# Shaping a minibinder against SpoIIAA

The starting design is a 68-residue helical minibinder that lays its first helix across a largely helical face of SpoIIAA, an anti-anti-sigma factor from the Chlorobium/Pelodictyon group. Nothing here has been measured in a laboratory: the structures and all effects on binding are computed.

Target sequence: MEFSVDTSAGVRVGVAILPERIDAASCAELQAAAAGWLKQTANLVFDCSGLDFIDSSGLGVLVSTLRKTIEQDGDLKLACLGMKASMLMELTKAKRLFSIHPDAVSAIAAFHGGVRQ

Starting binder: SPSEDREEIIEEVLEIIDSLRDAVKKGLPAEEFLKVLKAFDGESTEDYMERKGMPDEKLFEKLKEKMR

On the binder's helix 1, Ile10, Val13, Leu14 and Ile17 cover a nonpolar patch that includes the target's Leu59, Val63 and Leu97. Around them, Arg6, Glu7 and Glu12 form salt bridges with target Asp75, Arg67 and Arg96, respectively. Helices 2 and 4 meet at target Leu91, and the binder's tail reaches target Ser56.

## Lys66→Gln

What happens when glutamine replaces Lys66, at the end of the binder's helix 4? The result is a better predicted binder than the start.

Lysine rests against target Leu88 and shares a backbone-to-backbone hydrogen bond with Ser56. Glutamine keeps these, adds contact with target Phe53 and hydrogen-bonds to the backbone of Ile54 and Lys84. Its neutral amide probably suits these exposed backbone groups. The Gln66 design becomes the current lead.

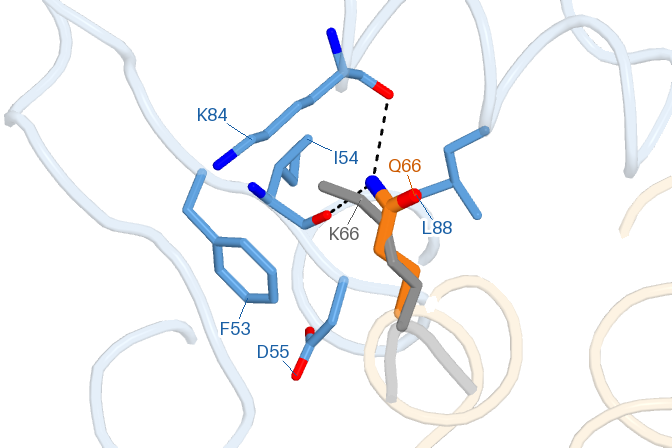
Lys66→Gln beside target Phe53, Ile54, Lys84 and Leu88, with the old side chain gray, the new one orange and target residues blue. Each close-up shows one of several predicted models, with close polar atoms joined by dashes; only those that persist from model to model count as bonds in the text.

## Glu7→Ile and Leu37→Tyr

How does the binder fare with isoleucine for Glu7 in helix 1 and tyrosine for Leu37 in helix 2? It is about as good a predicted binder as the current lead, so neither change stays.

Ile7 trades a salt bridge with target Arg67 for packing against Arg67 and Ile70. Tyr37 still touches target Leu91, now bonding to its backbone and reaching Lys93. Meanwhile, binder Glu12 loses its bridge to target Arg96. Gains and losses may cancel.

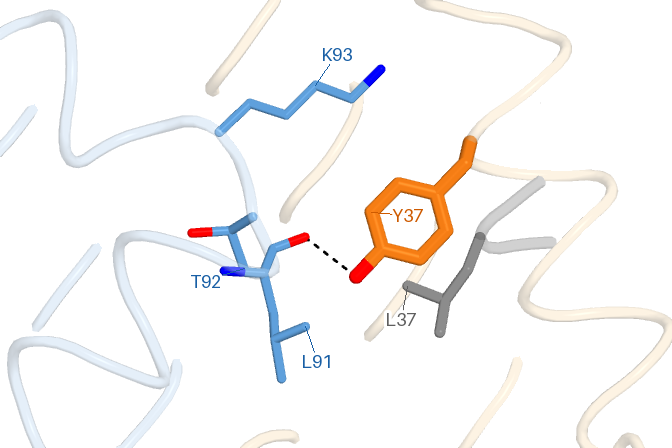
Leu37→Tyr with target Leu91, Thr92 and Lys93.

## Arg6→Thr and Ile16→Ser

What if Arg6 becomes threonine and Ile16 becomes serine, both in helix 1? This is a poorer predicted binder, and it is set aside.

Arg6 lies against target Ile70, pairs with Asp75 and bonds to the Leu97 backbone, while Ile16 covers target Thr92 and Lys93. Short polar replacements probably cannot reach as far, but the variant cannot be placed reliably, and the blame cannot be divided between the changes.

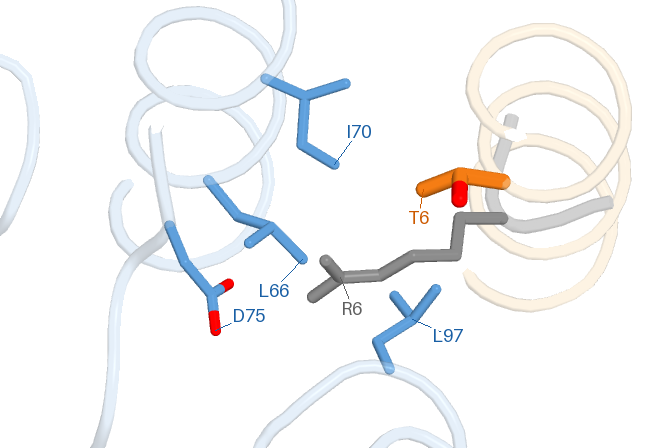
Arg6→Thr with target Ile70, Asp75 and Leu97.

## Leu14→Phe and Leu20→Ile

What comes of changing Leu14 to phenylalanine and Leu20 to isoleucine, further along helix 1? The design is neither a better nor a poorer predicted binder, and the current lead stands.

The ring keeps leucine's contact with target Val63 and extends over Gly60, while position 20 touches target Leu91 either way. Binder Glu11 loses a salt bridge to target Arg67, which may offset the added packing.

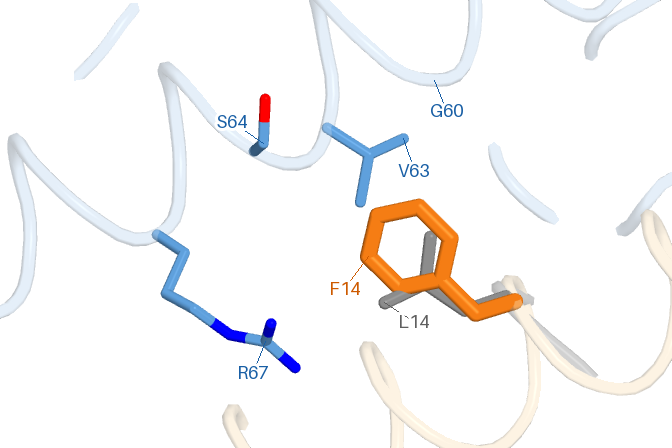
Leu14→Phe near target Gly60, Val63, Ser64 and Arg67.

## Asp41→Asn

Does it matter if Asp41, in the loop after helix 2, becomes asparagine? It does: the change makes a far better predicted binder.

Aspartate forms a salt bridge with target Lys93. Asparagine instead lies against that lysine and hydrogen-bonds to the backbone of target Glu90 and Leu91. An amide can donate hydrogen bonds to backbone carbonyls, which a carboxylate cannot, and this likely contributes. Lys93 also finds new binder partners in Glu12, Val13 and the Phe40 backbone. Asn41 joins Gln66 in the current lead.

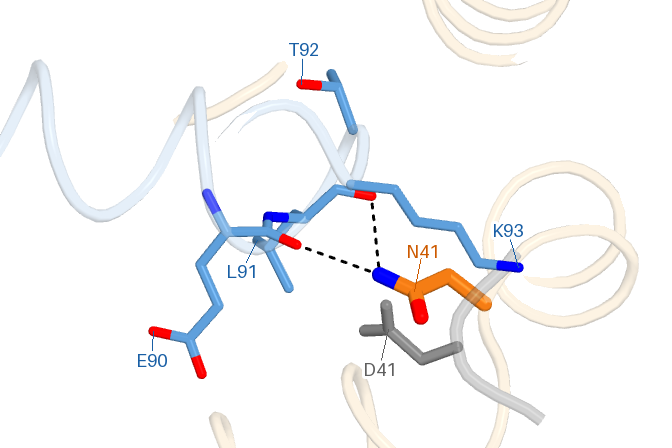
Asp41→Asn beside target Glu90, Leu91 and Lys93, with the old binder laid onto the new pose.

## Lys62→Arg

How does arginine compare with Lys62 in helix 4? It gives a poorer predicted binder and is not kept.

Both side chains are positive, and both touch target Met87. The differences lie elsewhere: binder Leu37 leaves target Leu91, and Asn41 loses its bond to the target's Glu90 backbone. The broader arginine tip may nudge this region out of register.

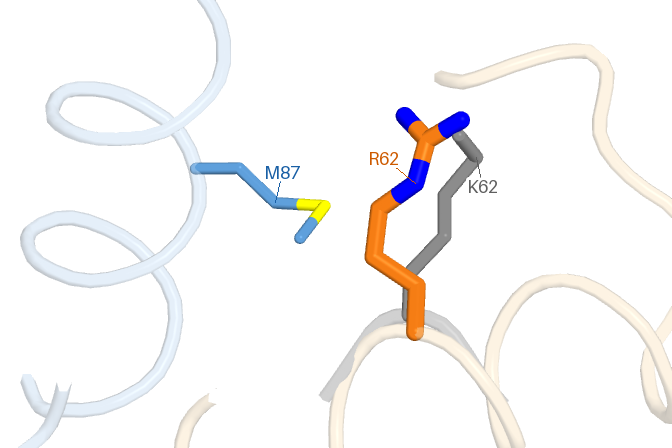
Lys62→Arg next to target Met87.

## Arg21→Ile

What does isoleucine do in place of the binder's Arg21, in helix 1? A far poorer predicted binder results, leaving the current lead unchanged.

Arginine hydrogen-bonds to target Ser56 and Ser57. Isoleucine still touches Ser56, but its side chain cannot make such bonds. Binder Asn41 and Gln66 also lose their bonds to the backbone of target Glu90 and Ile54, respectively, so the cost may arise partly at a distance.

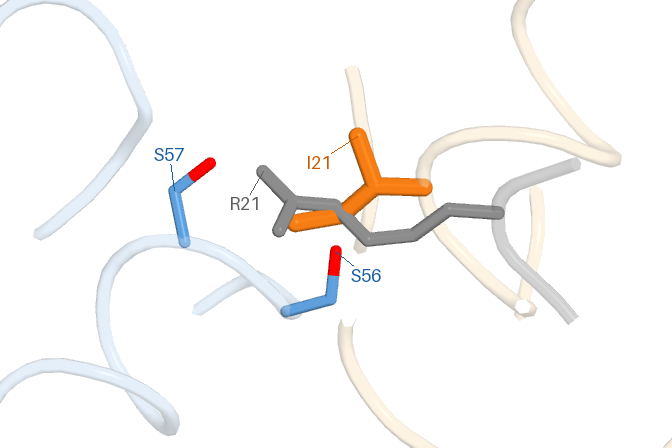
Arg21→Ile with target Ser56 and Ser57.

## Gln66→Leu

And if leucine takes the place of Gln66 in helix 4? The variant is a far poorer predicted binder, so glutamine stays.

Leucine preserves the packing against target Phe53 and Leu88 and the main-chain bond to Ser56. It gives up the hydrogen bonds to the Ile54 and Lys84 backbone, suggesting that this site rewards the amide beyond the space it fills.

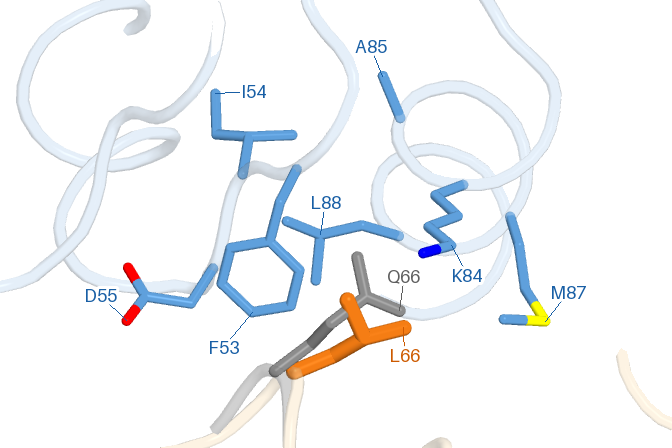
Gln66→Leu among target Phe53, Ile54, Lys84 and Leu88.

## Leu20→Trp and Gln66→Asn

What follows when Leu20 grows to tryptophan while Gln66 shortens to asparagine? Together they make a far poorer predicted binder, and both are dropped.

Leu20 only grazes target Thr92, whereas tryptophan meets Ser56, Leu88 and Thr92. Asn66, a carbon shorter than glutamine, has no lasting hold on the target. Lost reach is a plausible cause, but binder Ile10, Ile17 and Arg21 also lose contacts, so the bulky ring may share the blame.

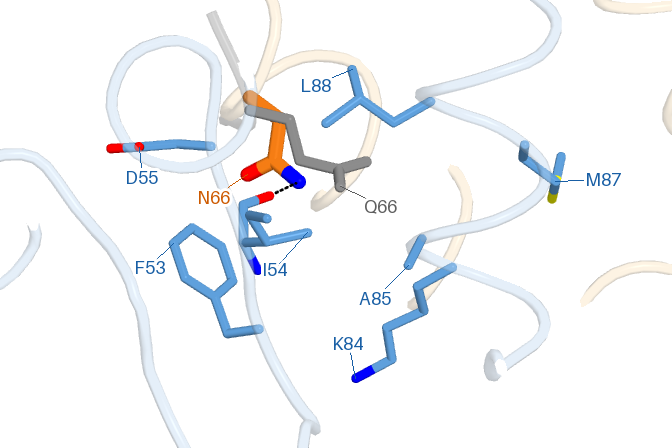
Gln66→Asn among target Phe53, Ile54, Lys84 and Leu88.

## Ile10→Pro

How does helix 1 respond to proline in place of Ile10? The design becomes a far poorer predicted binder and is discarded.

Isoleucine nestles among target Val63, Arg67 and Leu97. With proline, no dependable bound arrangement emerges. Proline lacks the backbone NH that a helix uses for hydrogen bonding, so it may distort the helix as well as remove packing.

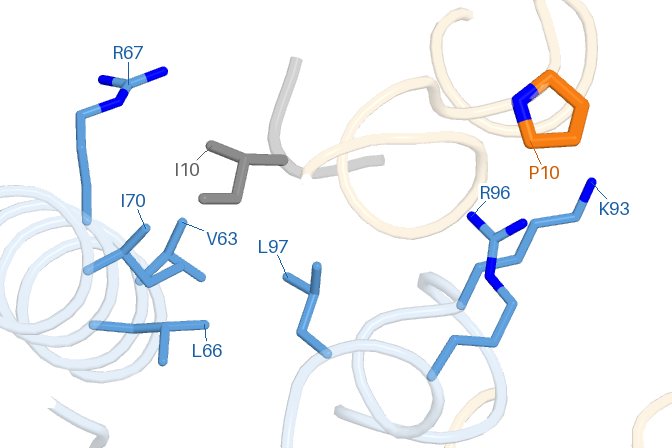
Ile10→Pro laid onto the earlier design's pose, near target Val63, Arg67 and Leu97.

## Glu12→Trp

What is the effect of exchanging Glu12 in helix 1 for tryptophan? It yields a far poorer predicted binder than the current lead.

Glutamate, which stays, pairs with the positive target residues Lys93 and Arg96. The uncharged ring merely brushes Lys93. Binder Leu37, Phe40 and Asn41 also lose contacts along the target's Glu90 to Lys93 stretch, hinting that the disturbance spreads.

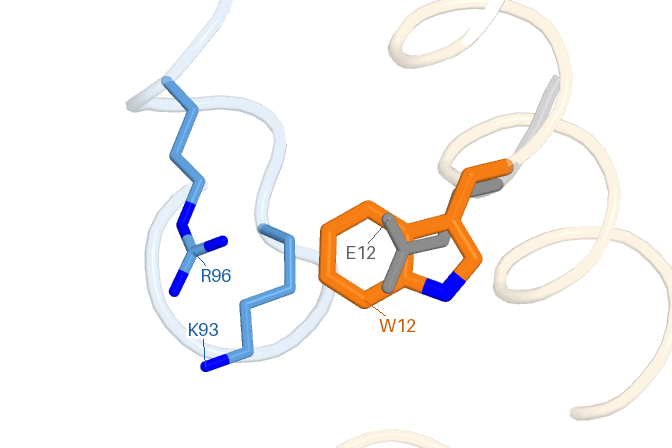
Glu12→Trp facing target Lys93 and Arg96.

## Leu14→Phe and Arg21→Ile

What happens when phenylalanine at 14 and isoleucine at 21 arrive together on helix 1? The pair gives a better predicted binder, and both enter the current lead.

Phe14 adds target Gly60 to the Val63 contact, and Ile21 touches target Ser56 without arginine's hydrogen bonds. This time Asn41 and Gln66 keep their bonds. Ile21 alone does badly on the same lead, so Phe14 makes the difference in this setting, although it brings no gain alongside Ile20 earlier. Perhaps the ring, filling the space above glycine, seats the helix in a way that suits Ile21.

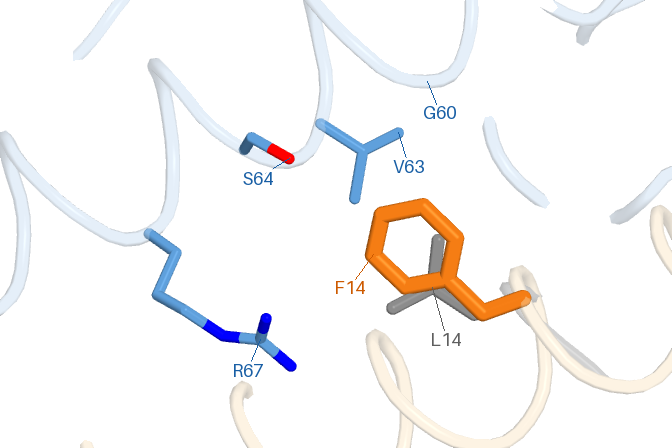
Leu14→Phe with target Gly60, Val63, Ser64 and Arg67.

## Ile17→Leu

Does swapping Ile17 in helix 1 for its isomer leucine make a difference? Hardly: it is a comparable predicted binder, and isoleucine is retained.

Leucine keeps the contacts with target Leu59 and Thr92 and adds Ser56, while binder Glu12 loses its bridge to target Arg96. This spot appears to accept either nonpolar shape.

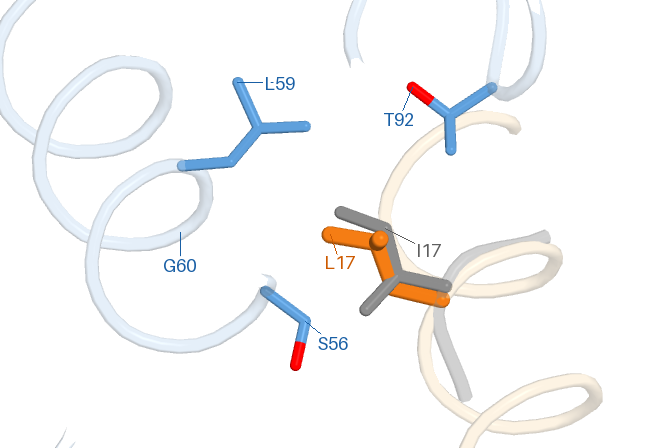
Ile17→Leu near target Ser56, Leu59, Gly60 and Thr92.

## Arg6→Pro

What about proline for Arg6, early in helix 1? This variant is a far poorer predicted binder and goes no further.

Proline offers neither the charge to pair with target Asp75 nor the length to span Ile70 and the Leu97 backbone. It may also unsettle the helix. These remain inferences, since the variant's position on the target is uncertain.

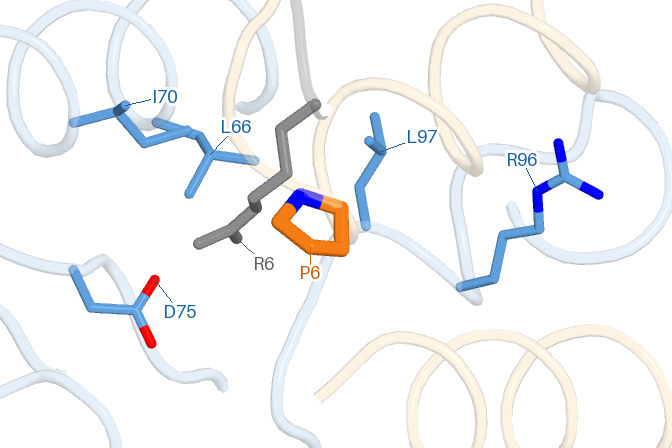
Arg6→Pro laid onto the earlier design's pose, near target Ile70, Asp75 and Leu97.

## Ala39→Lys

How does the design do with lysine replacing Ala39 in helix 2? It comes out a poorer predicted binder, so alanine remains.

Neither residue makes sustained contact with the target. Elsewhere, binder Ile21 loses target Ser56 and binder Leu63 gains target Leu88, but these shifts do not clearly explain the result.

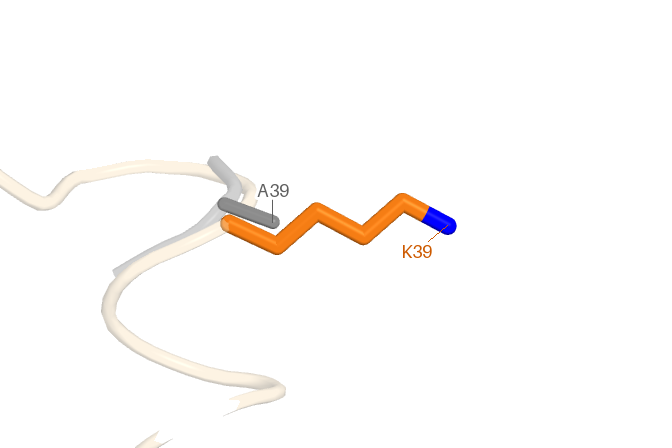
Ala39→Lys, with no target residue close enough to be drawn.

## Lys52→Met

What if Lys52 in helix 3 becomes methionine? The outcome is a far poorer predicted binder, and lysine is kept.

Lysine has no regular partner on the target, whereas methionine settles against target Met83. The contacts leave the drop unexplained, a reminder that an added nonpolar contact need not improve a design.

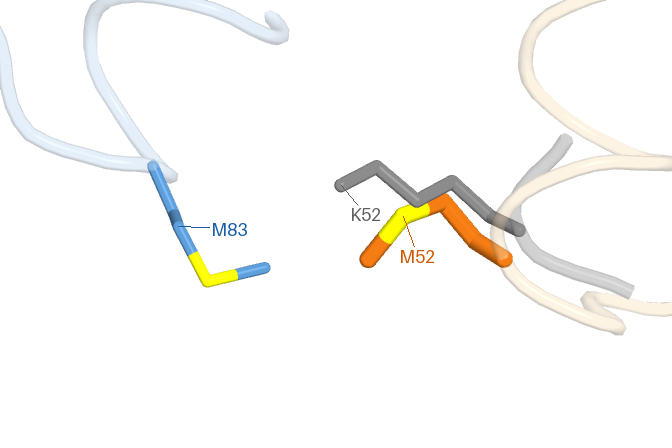
Lys52→Met beside target Met83.

## Ile17→Leu and Lys62→Leu

Where do leucines at both 17 in helix 1 and 62 in helix 4 leave the design? It is a far poorer predicted binder, and neither is adopted.

Leu17 again adds target Ser56, and Leu62 touches target Lys84 as well as Met87. However, binder Glu12 and Val13 stop packing against target Lys93, and Asn41 loses its bond to target Glu90. Since Leu17 alone changes little, Leu62 is the likelier cause. Arginine at 62 costs the same Asn41 bond.

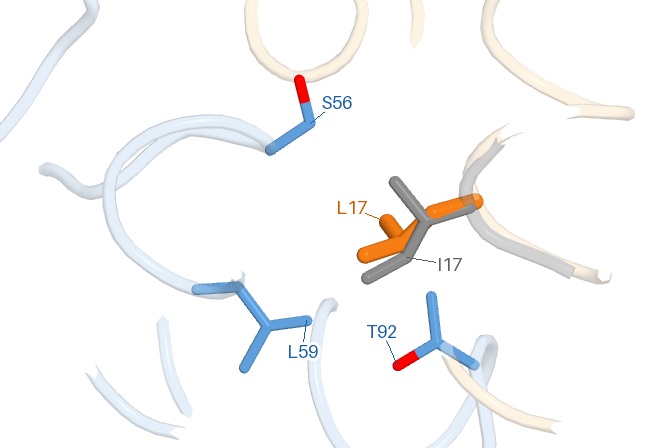
Ile17→Leu with target Ser56, Leu59 and Thr92.

## Met67→Leu

How does leucine serve in place of Met67, in the binder's tail? It makes a far poorer predicted binder, so methionine stays.

Methionine rests on target Ser56, while leucine only skims Ser56 and Leu88. The neighboring binder Arg68 also loses its backbone hydrogen bond to target Ser57. A flexible, unbranched side chain may let the tail lie closer.

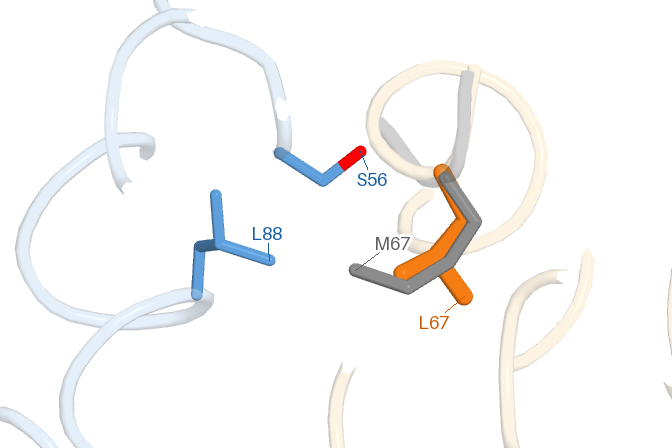
Met67→Leu near target Ser56 and Leu88.

## Glu12→Gln

What happens when Glu12 in helix 1 becomes its amide, glutamine? The design is a far poorer predicted binder, and the current lead holds.

The salt bridges to target Lys93 and Arg96 give way to a faint touch on Lys93. Glutamine is nearly the same size as glutamate, so this result, together with the tryptophan trial, points to the negative charge as what matters.

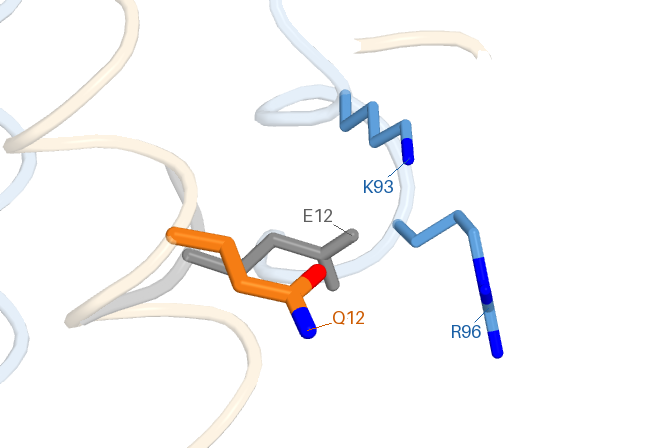
Glu12→Gln facing target Lys93 and Arg96.

## What SpoIIAA wants from a binder

The best design overall carries Leu14→Phe, Arg21→Ile, Asp41→Asn and Lys66→Gln. It is a far better predicted binder than the start, and its interface is modelled with confidence.

Final binder: SPSEDREEIIEEVFEIIDSLIDAVKKGLPAEEFLKVLKAFNGESTEDYMERKGMPDEKLFEKLKEQMR

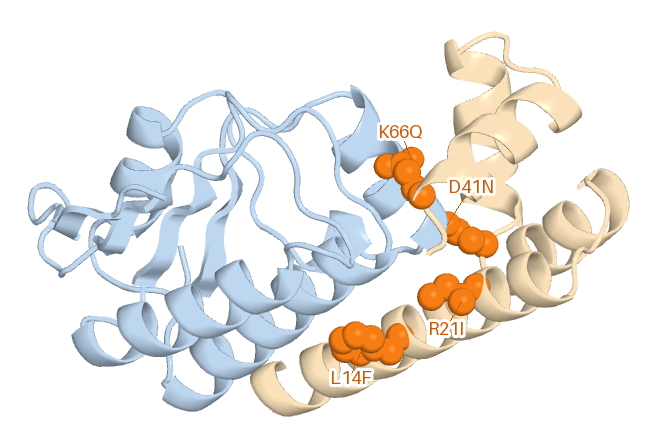
The whole final complex, with the target pale blue, the binder pale orange and the side chains that differ from the start as orange spheres.

The predictions favor a nonpolar face on helix 1, with Ile10 against target Val63 and Leu97, isoleucine or leucine at 17 against target Leu59, and Phe14 over target Gly60 in combination with Ile21. Beside that face they favor complementary charges: Arg6 for target Asp75, and Glu12 for target Lys93 and Arg96. Where the target exposes its backbone, they favor amides of suitable length, with Asn41 at target Glu90 and Leu91, and Gln66 at target Ile54 and Lys84.

They disfavor proline at binder positions 6 and 10, uncharged residues at 12, leucine at 66 and Ile21 without Phe14. They also prefer the binder's Ala39, Lys52, Lys62 and Met67 to the replacements tried, so even conservative or peripheral changes call for a look at the whole interface.